Client: How does a binder cover a patch of greasy side chains when charged groups and loop residues lie all around it? That is the problem at this site on a CdiI immunity protein domain-containing protein from Belnapia.

The target sequence is: MAALYPHLAGFIQAWFHQDCDLDGDDAAIMAKVRQVTTPGERAVIAADIRRFLAGHRGSLADAAFLRHLEPDIDPSADGQPAAWLQEILRRLEES

The starting minibinder, 89 residues long, is: SAIKELQKAVEEMREIVKNATDINTLKQRYLELKDYSIKLMKGEPGVAIIAQFFDELIMGAESLDTVKRRLVYLLKPLAFLLMMREYSQ

Predicted starting complex, target first:
């Protein structure tokens, strides 16, 4: 299947994997992401998040997360990765 | 291009990690990749910073398996950054 959200999928796989807790919690991980990326790069990832959330609603978004983004782990820890993505979007857009 | 040369070095490092049998040799190859990355990218944001996040974790690890695992996880953000930079050209 062609990747529908290639920058989002790549971002999640790079930063939210089995050993990501070596970088810290989500806030610490996103602080490192902001240190190494440009605002333009973060905007591209954010656009993928917005397209994903606009195309999938409610519990359908949680199933679609696993199907389309193929993460190594469920980064939400509680089976709600779409809600987790909303928080990640907010953190990507922090200055 | 510097991005493509570094992408090639990252892929070569994946094979080195897979086949490595000596912890000190692998740590030396990591240092060579770090120095090469910094030279090729000449102050591009992120590359030197990613390496600094991982220096202590890699150089302080005491088993080959730990060094291999941590290198795999260093290479993921680096490969992603290079893909994003290539996309922006």

Consultant: It lays its fourth helix across the site, with support from the third. Every structure and binding change here comes from a computer model, not from a lab measurement. Each step mutates the binder and is compared with the parent, the best design up to that point.

Client: Binder Phe53 rests against target Lys32, and Tyr87 against target His7 and Val44. Do Phe53→Leu and Tyr87→His make the modelled binder stickier?

Consultant: No, it is predicted to be about equally sticky, so the parent stays. Leu53 still meets target Lys32, while His87 has no lasting contact. Neither original ring seems essential here.

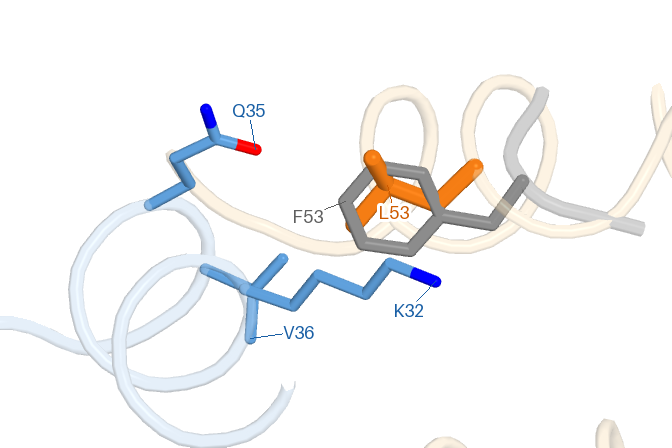
Phe53→Leu near target Lys32, Gln35 and Val36, with the old side chain gray, the new one orange and target residues blue. These views use one predicted model apiece and draw its polar contacts as dashes; the description keeps to bonds found in a majority of the models.

Client: Binder Arg70 grazes target Leu22, and Phe80 sits among target Gly10, Phe11, Ala14 and Ile45. Is predicted binding worse with Arg70→Leu and Phe80→Arg?

Consultant: Yes, far worse, and both are dropped. The model cannot place this binder reliably, so there are no contacts to read. Putting a charge into a nonpolar pocket is a plausible cause, but either mutation could contribute.

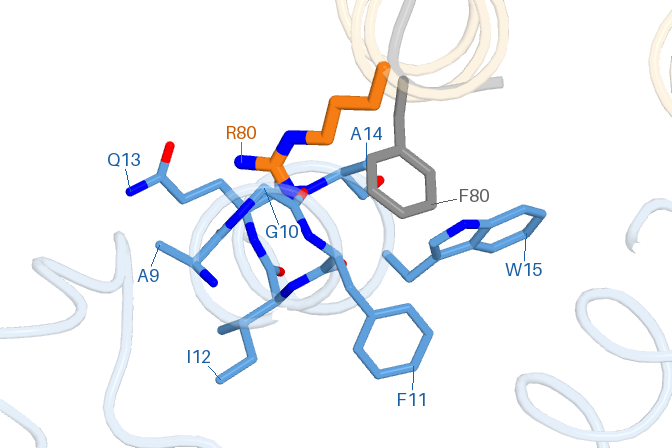
Phe80→Arg, laid onto the parent's pose, near target Gly10, Phe11, Ala14 and Trp15.

Client: Binder Pro77 touches target Trp15. How does Pro77→Ile look for binding?

Consultant: Promising: predicted binding improves, and this becomes the parent. Ile77 covers target Ala14 as well as Trp15. Binder Phe80 also reaches that tryptophan, and binder Tyr73 trades target Asp19 for a hydrogen bond to Asp23. Isoleucine probably fills the space better, and it restores the backbone NH that proline denies a helix.

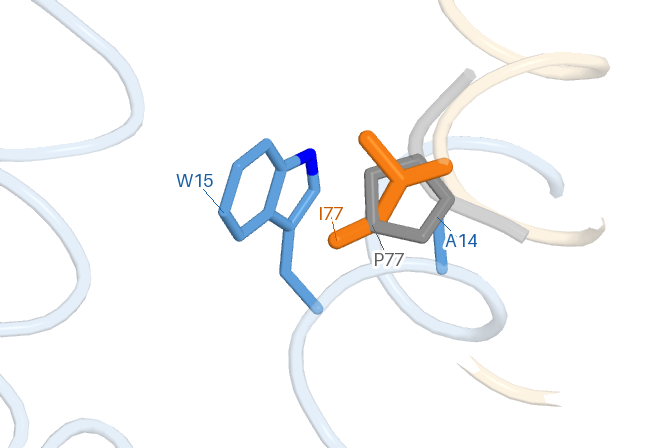
Pro77→Ile beside target Ala14 and Trp15.

Client: Binder Leu81 leans on target Val36. Is Leu81→His expected to make it stickier?

Consultant: Yes, stickier in the prediction, and it is carried forward. His81 hydrogen-bonds to the backbone of target Val36, while binder Phe53 gains target Trp15, Gln35 and Val36. A nonpolar residue still has a polar backbone, and satisfying it may explain the gain.

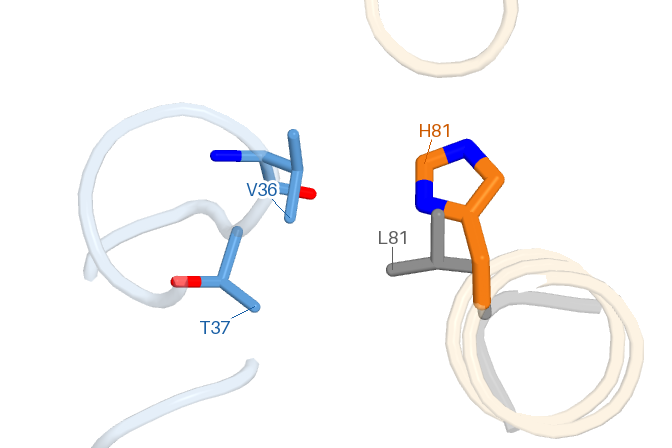
Leu81→His beside target Val36 and Thr37.

Client: Binder Tyr87 lies on target His7 and Val44. Is the Tyr87→Arg variant worse at binding than the parent?

Consultant: No, they are predicted to be comparable, and the parent stands. Arg87 keeps only target His7, and binder Phe80 loses target Trp15. This position near the helix end appears tolerant.

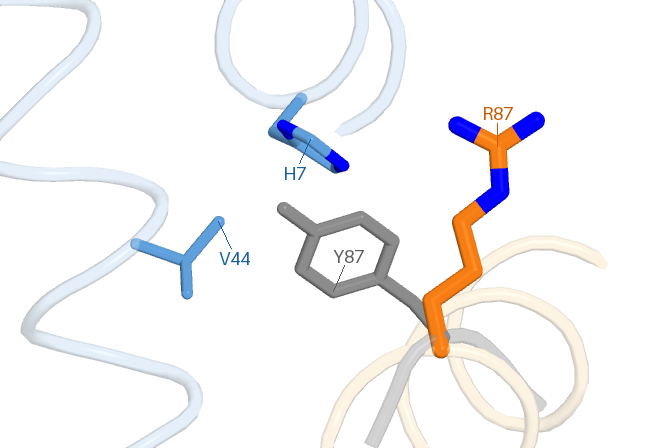
Tyr87→Arg beside target His7 and Val44.

Client: Binder Arg85 forms a salt bridge with target Glu41 and a hydrogen bond to the backbone of target Val36. How does Arg85→Glu look?

Consultant: Poor; computed binding deteriorates, so arginine stays. Glu85 makes neither interaction and puts a negative charge near target Glu41, probably turning attraction into repulsion.

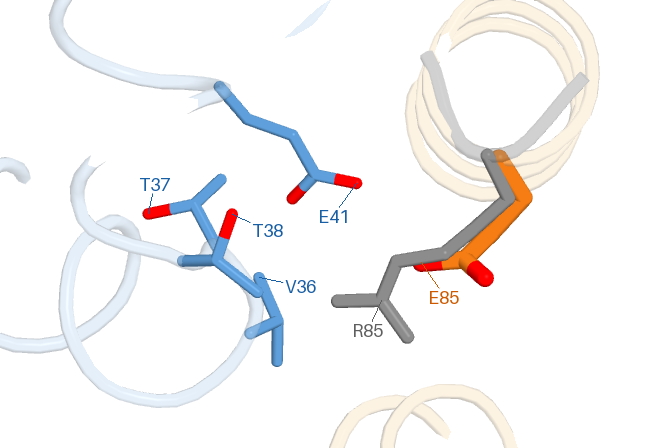
Arg85→Glu near target Val36, Thr37, Thr38 and Glu41.

Client: Binder Met84 nestles among target His7, Glu41 and Val44. Does Met84→Arg make the binder stickier?

Consultant: No, it is predicted to be far less sticky, and methionine stays. Arg84 gains a salt bridge with target Glu41 but leaves His7 and Val44. Binder His81 loses its hydrogen bond, and binder Lys76 and Tyr87 lose some packing. An ion pair apparently cannot repay the lost nonpolar fit.

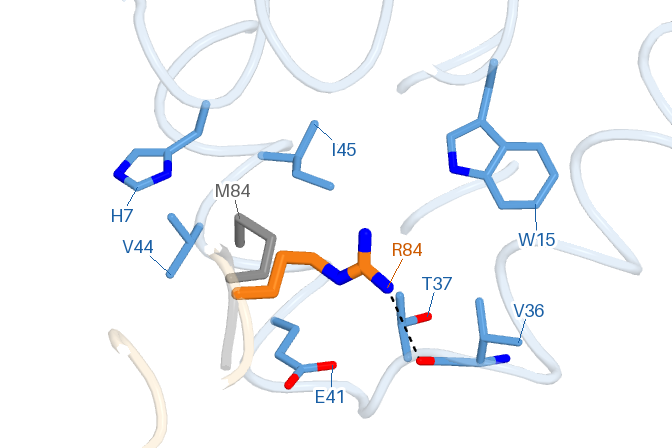
Met84→Arg near target His7, Glu41 and Val44.

Client: Binder Leu57 has no lasting target contact, while Tyr73 touches target His17, Asp19 and Cys20 and hydrogen-bonds to Asp23. Is binding worse with Leu57→Pro and Tyr73→Leu?

Consultant: No, the predictions are comparable, and the parent is unchanged. Pro57 also stays off the target, and Leu73 meets target His17 and Leu22. Nonpolar packing may make up for the missing hydrogen bond. The contacts do not explain why helix 3 tolerates a proline.

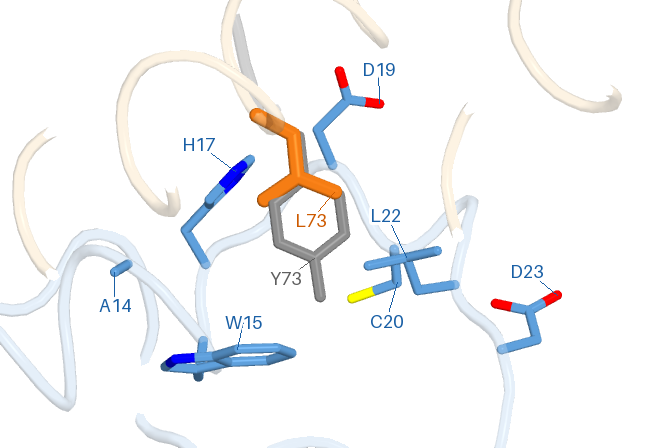
Tyr73→Leu near target His17, Asp19, Leu22 and Asp23.

Client: Binder Tyr73 has those same partners, and Met83 touches target His7. How do Tyr73→Trp and Met83→Leu look?

Consultant: Very poor; modelled binding deteriorates sharply, and neither is kept. Trp73 retains target His17, Asp19 and Cys20 and swaps Asp23 for a hydrogen bond to the Ala14 backbone. Leu83 still touches target His7, but binder His81 loses its hydrogen bond. The larger ring or the branched leucine might unsettle the helix, though this step cannot separate them.

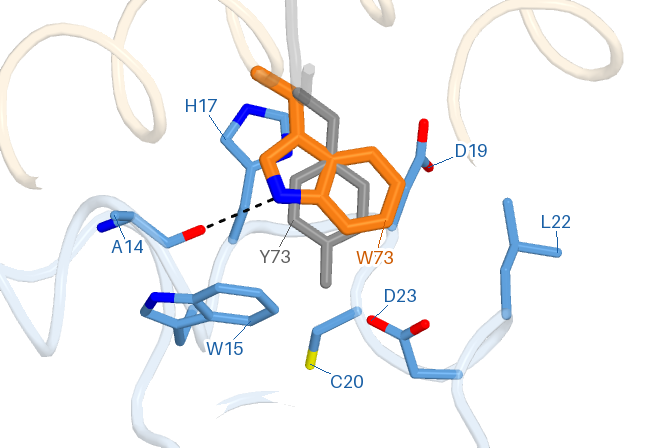
Tyr73→Trp near target Ala14, His17, Asp19 and Cys20.

Client: Binder Phe80 contacts target Gly10, Phe11, Ala14, Trp15 and Ile45, and His81 bonds to the backbone of target Val36. Do Phe80→Met and His81→Ile make it stickier?

Consultant: No, far less sticky by prediction, so both are dropped. Met80 retains only target Gly10 and Trp15, Ile81 touches target Val36 without a hydrogen bond, and binder Phe53 loses target Trp15. A less well filled pocket and the missing bond may both matter.

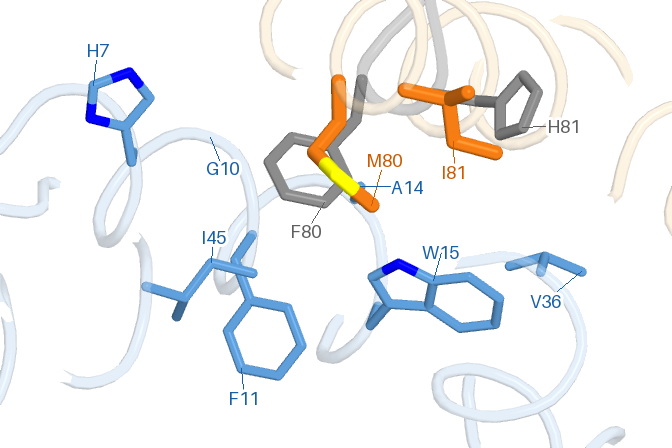
Phe80→Met and His81→Ile near target Gly10, Phe11, Trp15 and Val36.

Client: Binder Lys76 lies over target Ala14 and pairs with Asp72, while Ser88 just brushes target Glu41. Is the variant with Lys76→Arg and Ser88→Gln worse at binding?

Consultant: No, it is predicted to be better, and both enter the parent. Arg76 keeps the lysine's partners and adds a hydrogen bond to the backbone of target Gln13. Gln88 settles against target Glu41. Binder Tyr73 gains a hydrogen bond to target Asp19, and binder Phe80 loses target Trp15. Longer reach at either mutated position could be responsible.

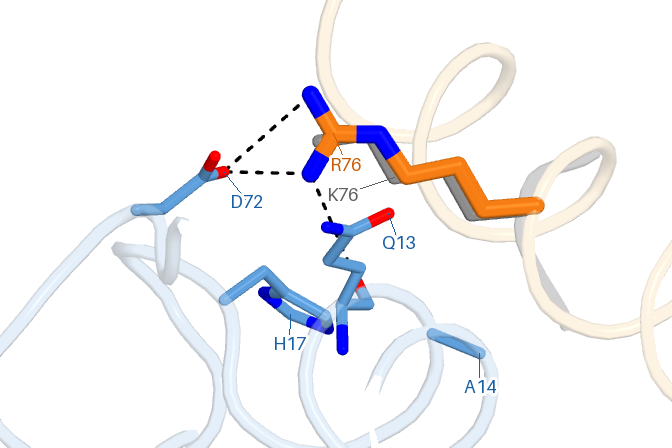
Lys76→Arg near target Gln13, Ala14, His17 and Asp72.

Client: Binder Arg76 now engages target Gln13, Ala14 and Asp72. How does Arg76→Lys look on its own?

Consultant: Poor; predicted binding falls, and arginine stays. Lys76 keeps the salt bridge but misses target Gln13, and binder Tyr73 loses its bond to target Asp19, although binder Phe80 regains target Trp15. With binder Gln88 unchanged, this isolates the arginine. Its forked tip probably serves the carboxylate and the backbone at once.

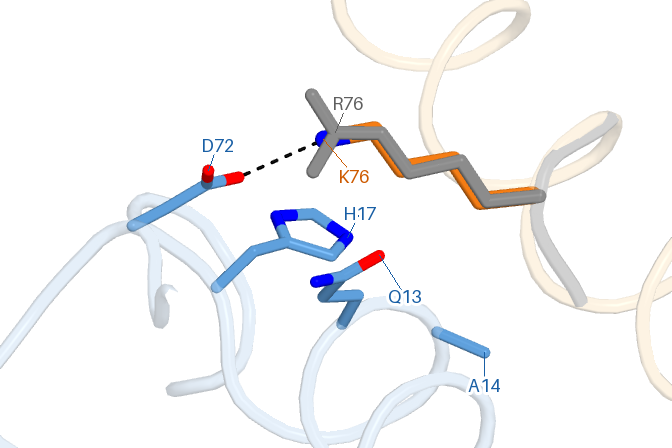
Arg76→Lys near target Gln13, Ala14, His17 and Asp72.

Client: Binder Tyr73 rests on target His17 and Asp19, hydrogen-bonding to the latter. Does Tyr73→Lys make the binder stickier?

Consultant: No, less sticky in the model, so tyrosine remains. Lys73 gives up those contacts for a salt bridge with target Asp23, and binder Arg76 picks up target His17. Packing against this loop seems more useful than another, probably exposed, charge pair.

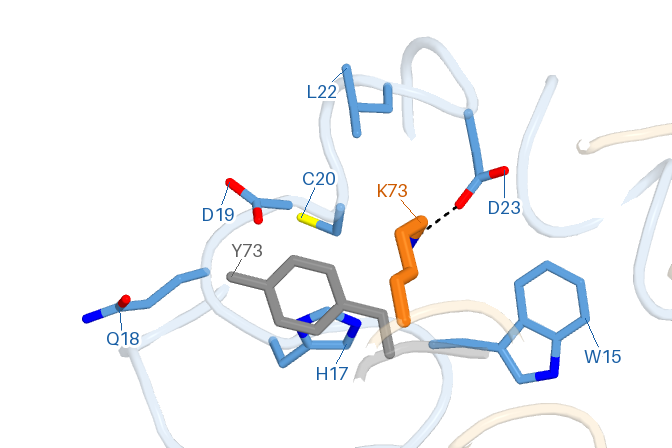
Tyr73→Lys near target His17, Asp19 and Asp23.

Client: Binder Arg76 still holds target Gln13, Ala14 and Asp72, and Tyr87 covers target His7 and Val44. Is binding worse with Arg76→Lys and Tyr87→Ala together?

Consultant: Yes, it is predicted to be worse, and neither is kept. Lys76 touches target His17 but loses Gln13, Ala87 makes no stable contact, and binder Tyr73 moves its hydrogen bond from target Asp19 to Asp23. Lysine alone already costs something, so the loss need not come from alanine.

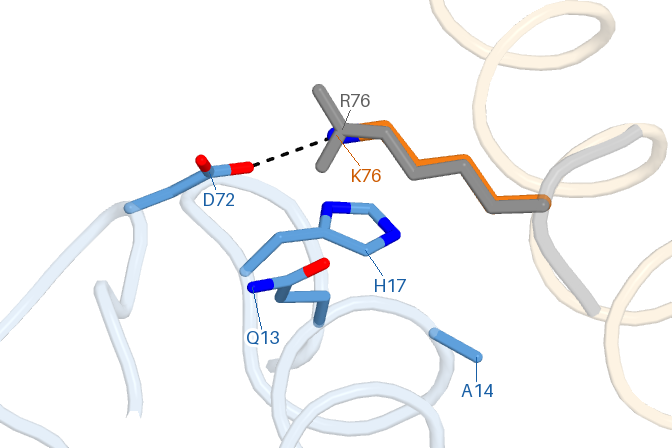
Arg76→Lys beside target Gln13, Ala14, His17 and Asp72.

Client: On helix 3, binder Ile50 presses against target Val36. How does Ile50→Thr look?

Consultant: Very poor; computed binding drops steeply, and isoleucine stays. Thr50 hardly reaches target Val36, and binder Arg85 loses its bond to that residue's backbone. The shorter, more polar side chain probably loosens a cluster where both helices meet the valine.

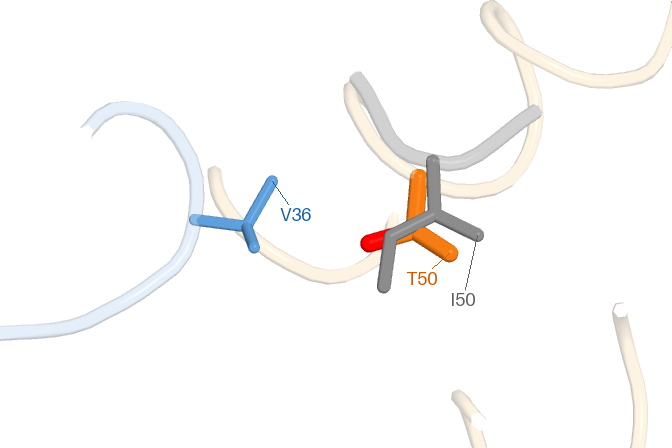
Ile50→Thr beside target Val36.

Client: Binder Arg70 only skims target Leu22. Does Arg70→Ala make it stickier?

Consultant: No, it is expected to be less sticky, so the parent holds. Ala70 also skims that leucine, but the pose shifts. Binder Phe53 leaves target Trp15 and Gln35 for Asp23, and binder Tyr73 loses its hydrogen bond. Binder Ile49 and Arg69 gain packing against target Gln35 and Asp19, respectively. The local contact does not explain this, though the positive charge may help orient the binder near an acidic stretch.

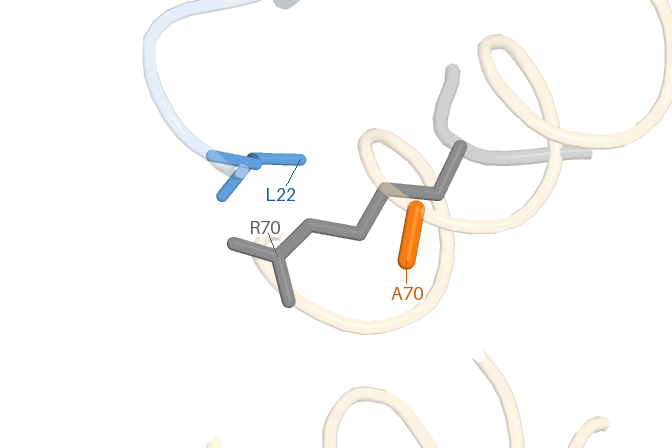
Arg70→Ala beside target Leu22.

Client: Binder Ile77 covers target Ala14 and Trp15. Is the Ile77→Val variant worse at binding?

Consultant: No, they are comparable in the prediction, and isoleucine is retained. Val77 keeps both partners, though binder Arg85 loses its bond to the target backbone. A smaller branched, nonpolar side chain seems sufficient.

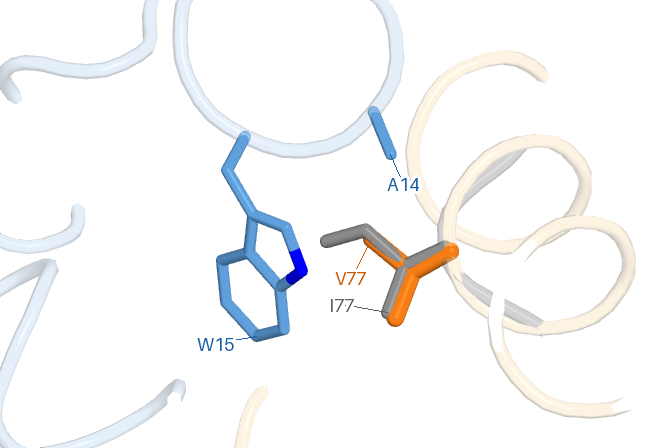
Ile77→Val beside target Ala14 and Trp15.

Client: Binder Phe80 sits among target Gly10, Phe11, Ala14 and Ile45. How does Phe80→Met look by itself?

Consultant: Poor; predicted binding weakens, and phenylalanine stays. Met80 exchanges target Ala14 for His7 and keeps the others. A flat, rigid ring probably fills this pocket better than a flexible chain. The larger loss alongside His81→Ile suggests that binder His81 matters too, although that step has a different parent.

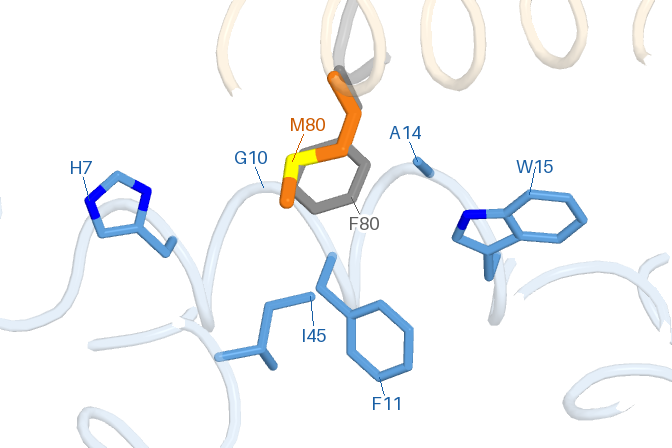
Phe80→Met near target His7, Gly10, Phe11, Ala14 and Ile45.

Client: Binder Gln88 lies against target Glu41. Does Gln88→Ile make the binder stickier?

Consultant: No, about equally sticky as modelled, so glutamine remains. Ile88 touches the same glutamate, which suggests that this contact needs no polar tip.

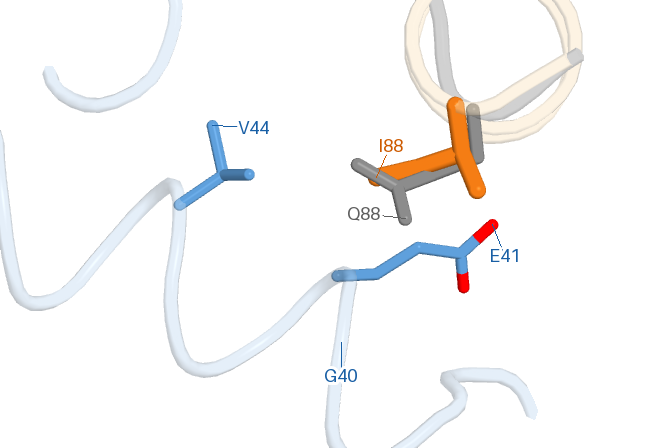
Gln88→Ile near target Gly40, Glu41 and Val44.

Client: Which design comes out best overall?

Consultant: The one carrying Pro77→Ile, Leu81→His, Lys76→Arg and Ser88→Gln. It is predicted to bind far better than the start, with a confidently modelled interface.

Its sequence is: SAIKELQKAVEEMREIVKNATDINTLKQRYLELKDYSIKLMKGEPGVAIIAQFFDELIMGAESLDTVKRRLVYLLRILAFHLMMREYQQ

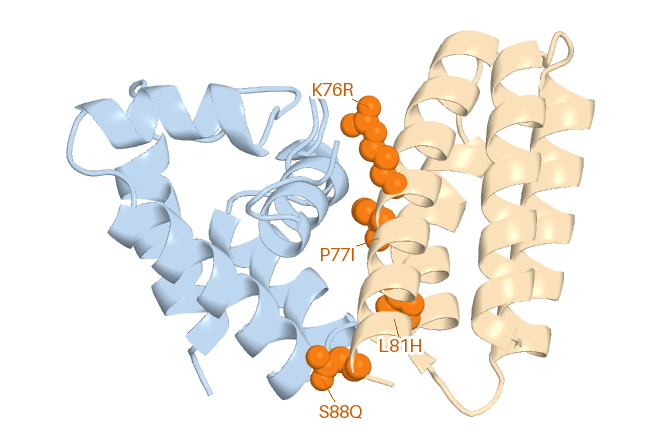
The whole final complex, with the target pale blue, the binder pale orange and side chains that differ from the start as orange spheres.

Client: So what does this target want from a binder?

Consultant: The predictions favor a nonpolar center. That means binder Phe80 in the pocket around target Phe11, isoleucine or valine at binder position 77 over target Ala14 and Trp15, binder Met84 against target His7 and Val44, and binder Ile50 on target Val36.

Around that center, they favor side chains that reach the target's backbone and acids. Binder Arg76 links target Gln13 and Asp72, binder His81 and Arg85 bond to the backbone of target Val36, and Arg85 also pairs with target Glu41. Binder position 73 suits a residue that lies against target His17, tyrosine or perhaps leucine, and binder Arg70 is worth keeping despite its slight contact. Binder positions 87 and 88 are permissive.

The predictions argue against trading packing for a salt bridge at binder position 73 or 84, placing an acid at 85, putting a small polar residue at 50, or giving up the ring at 80.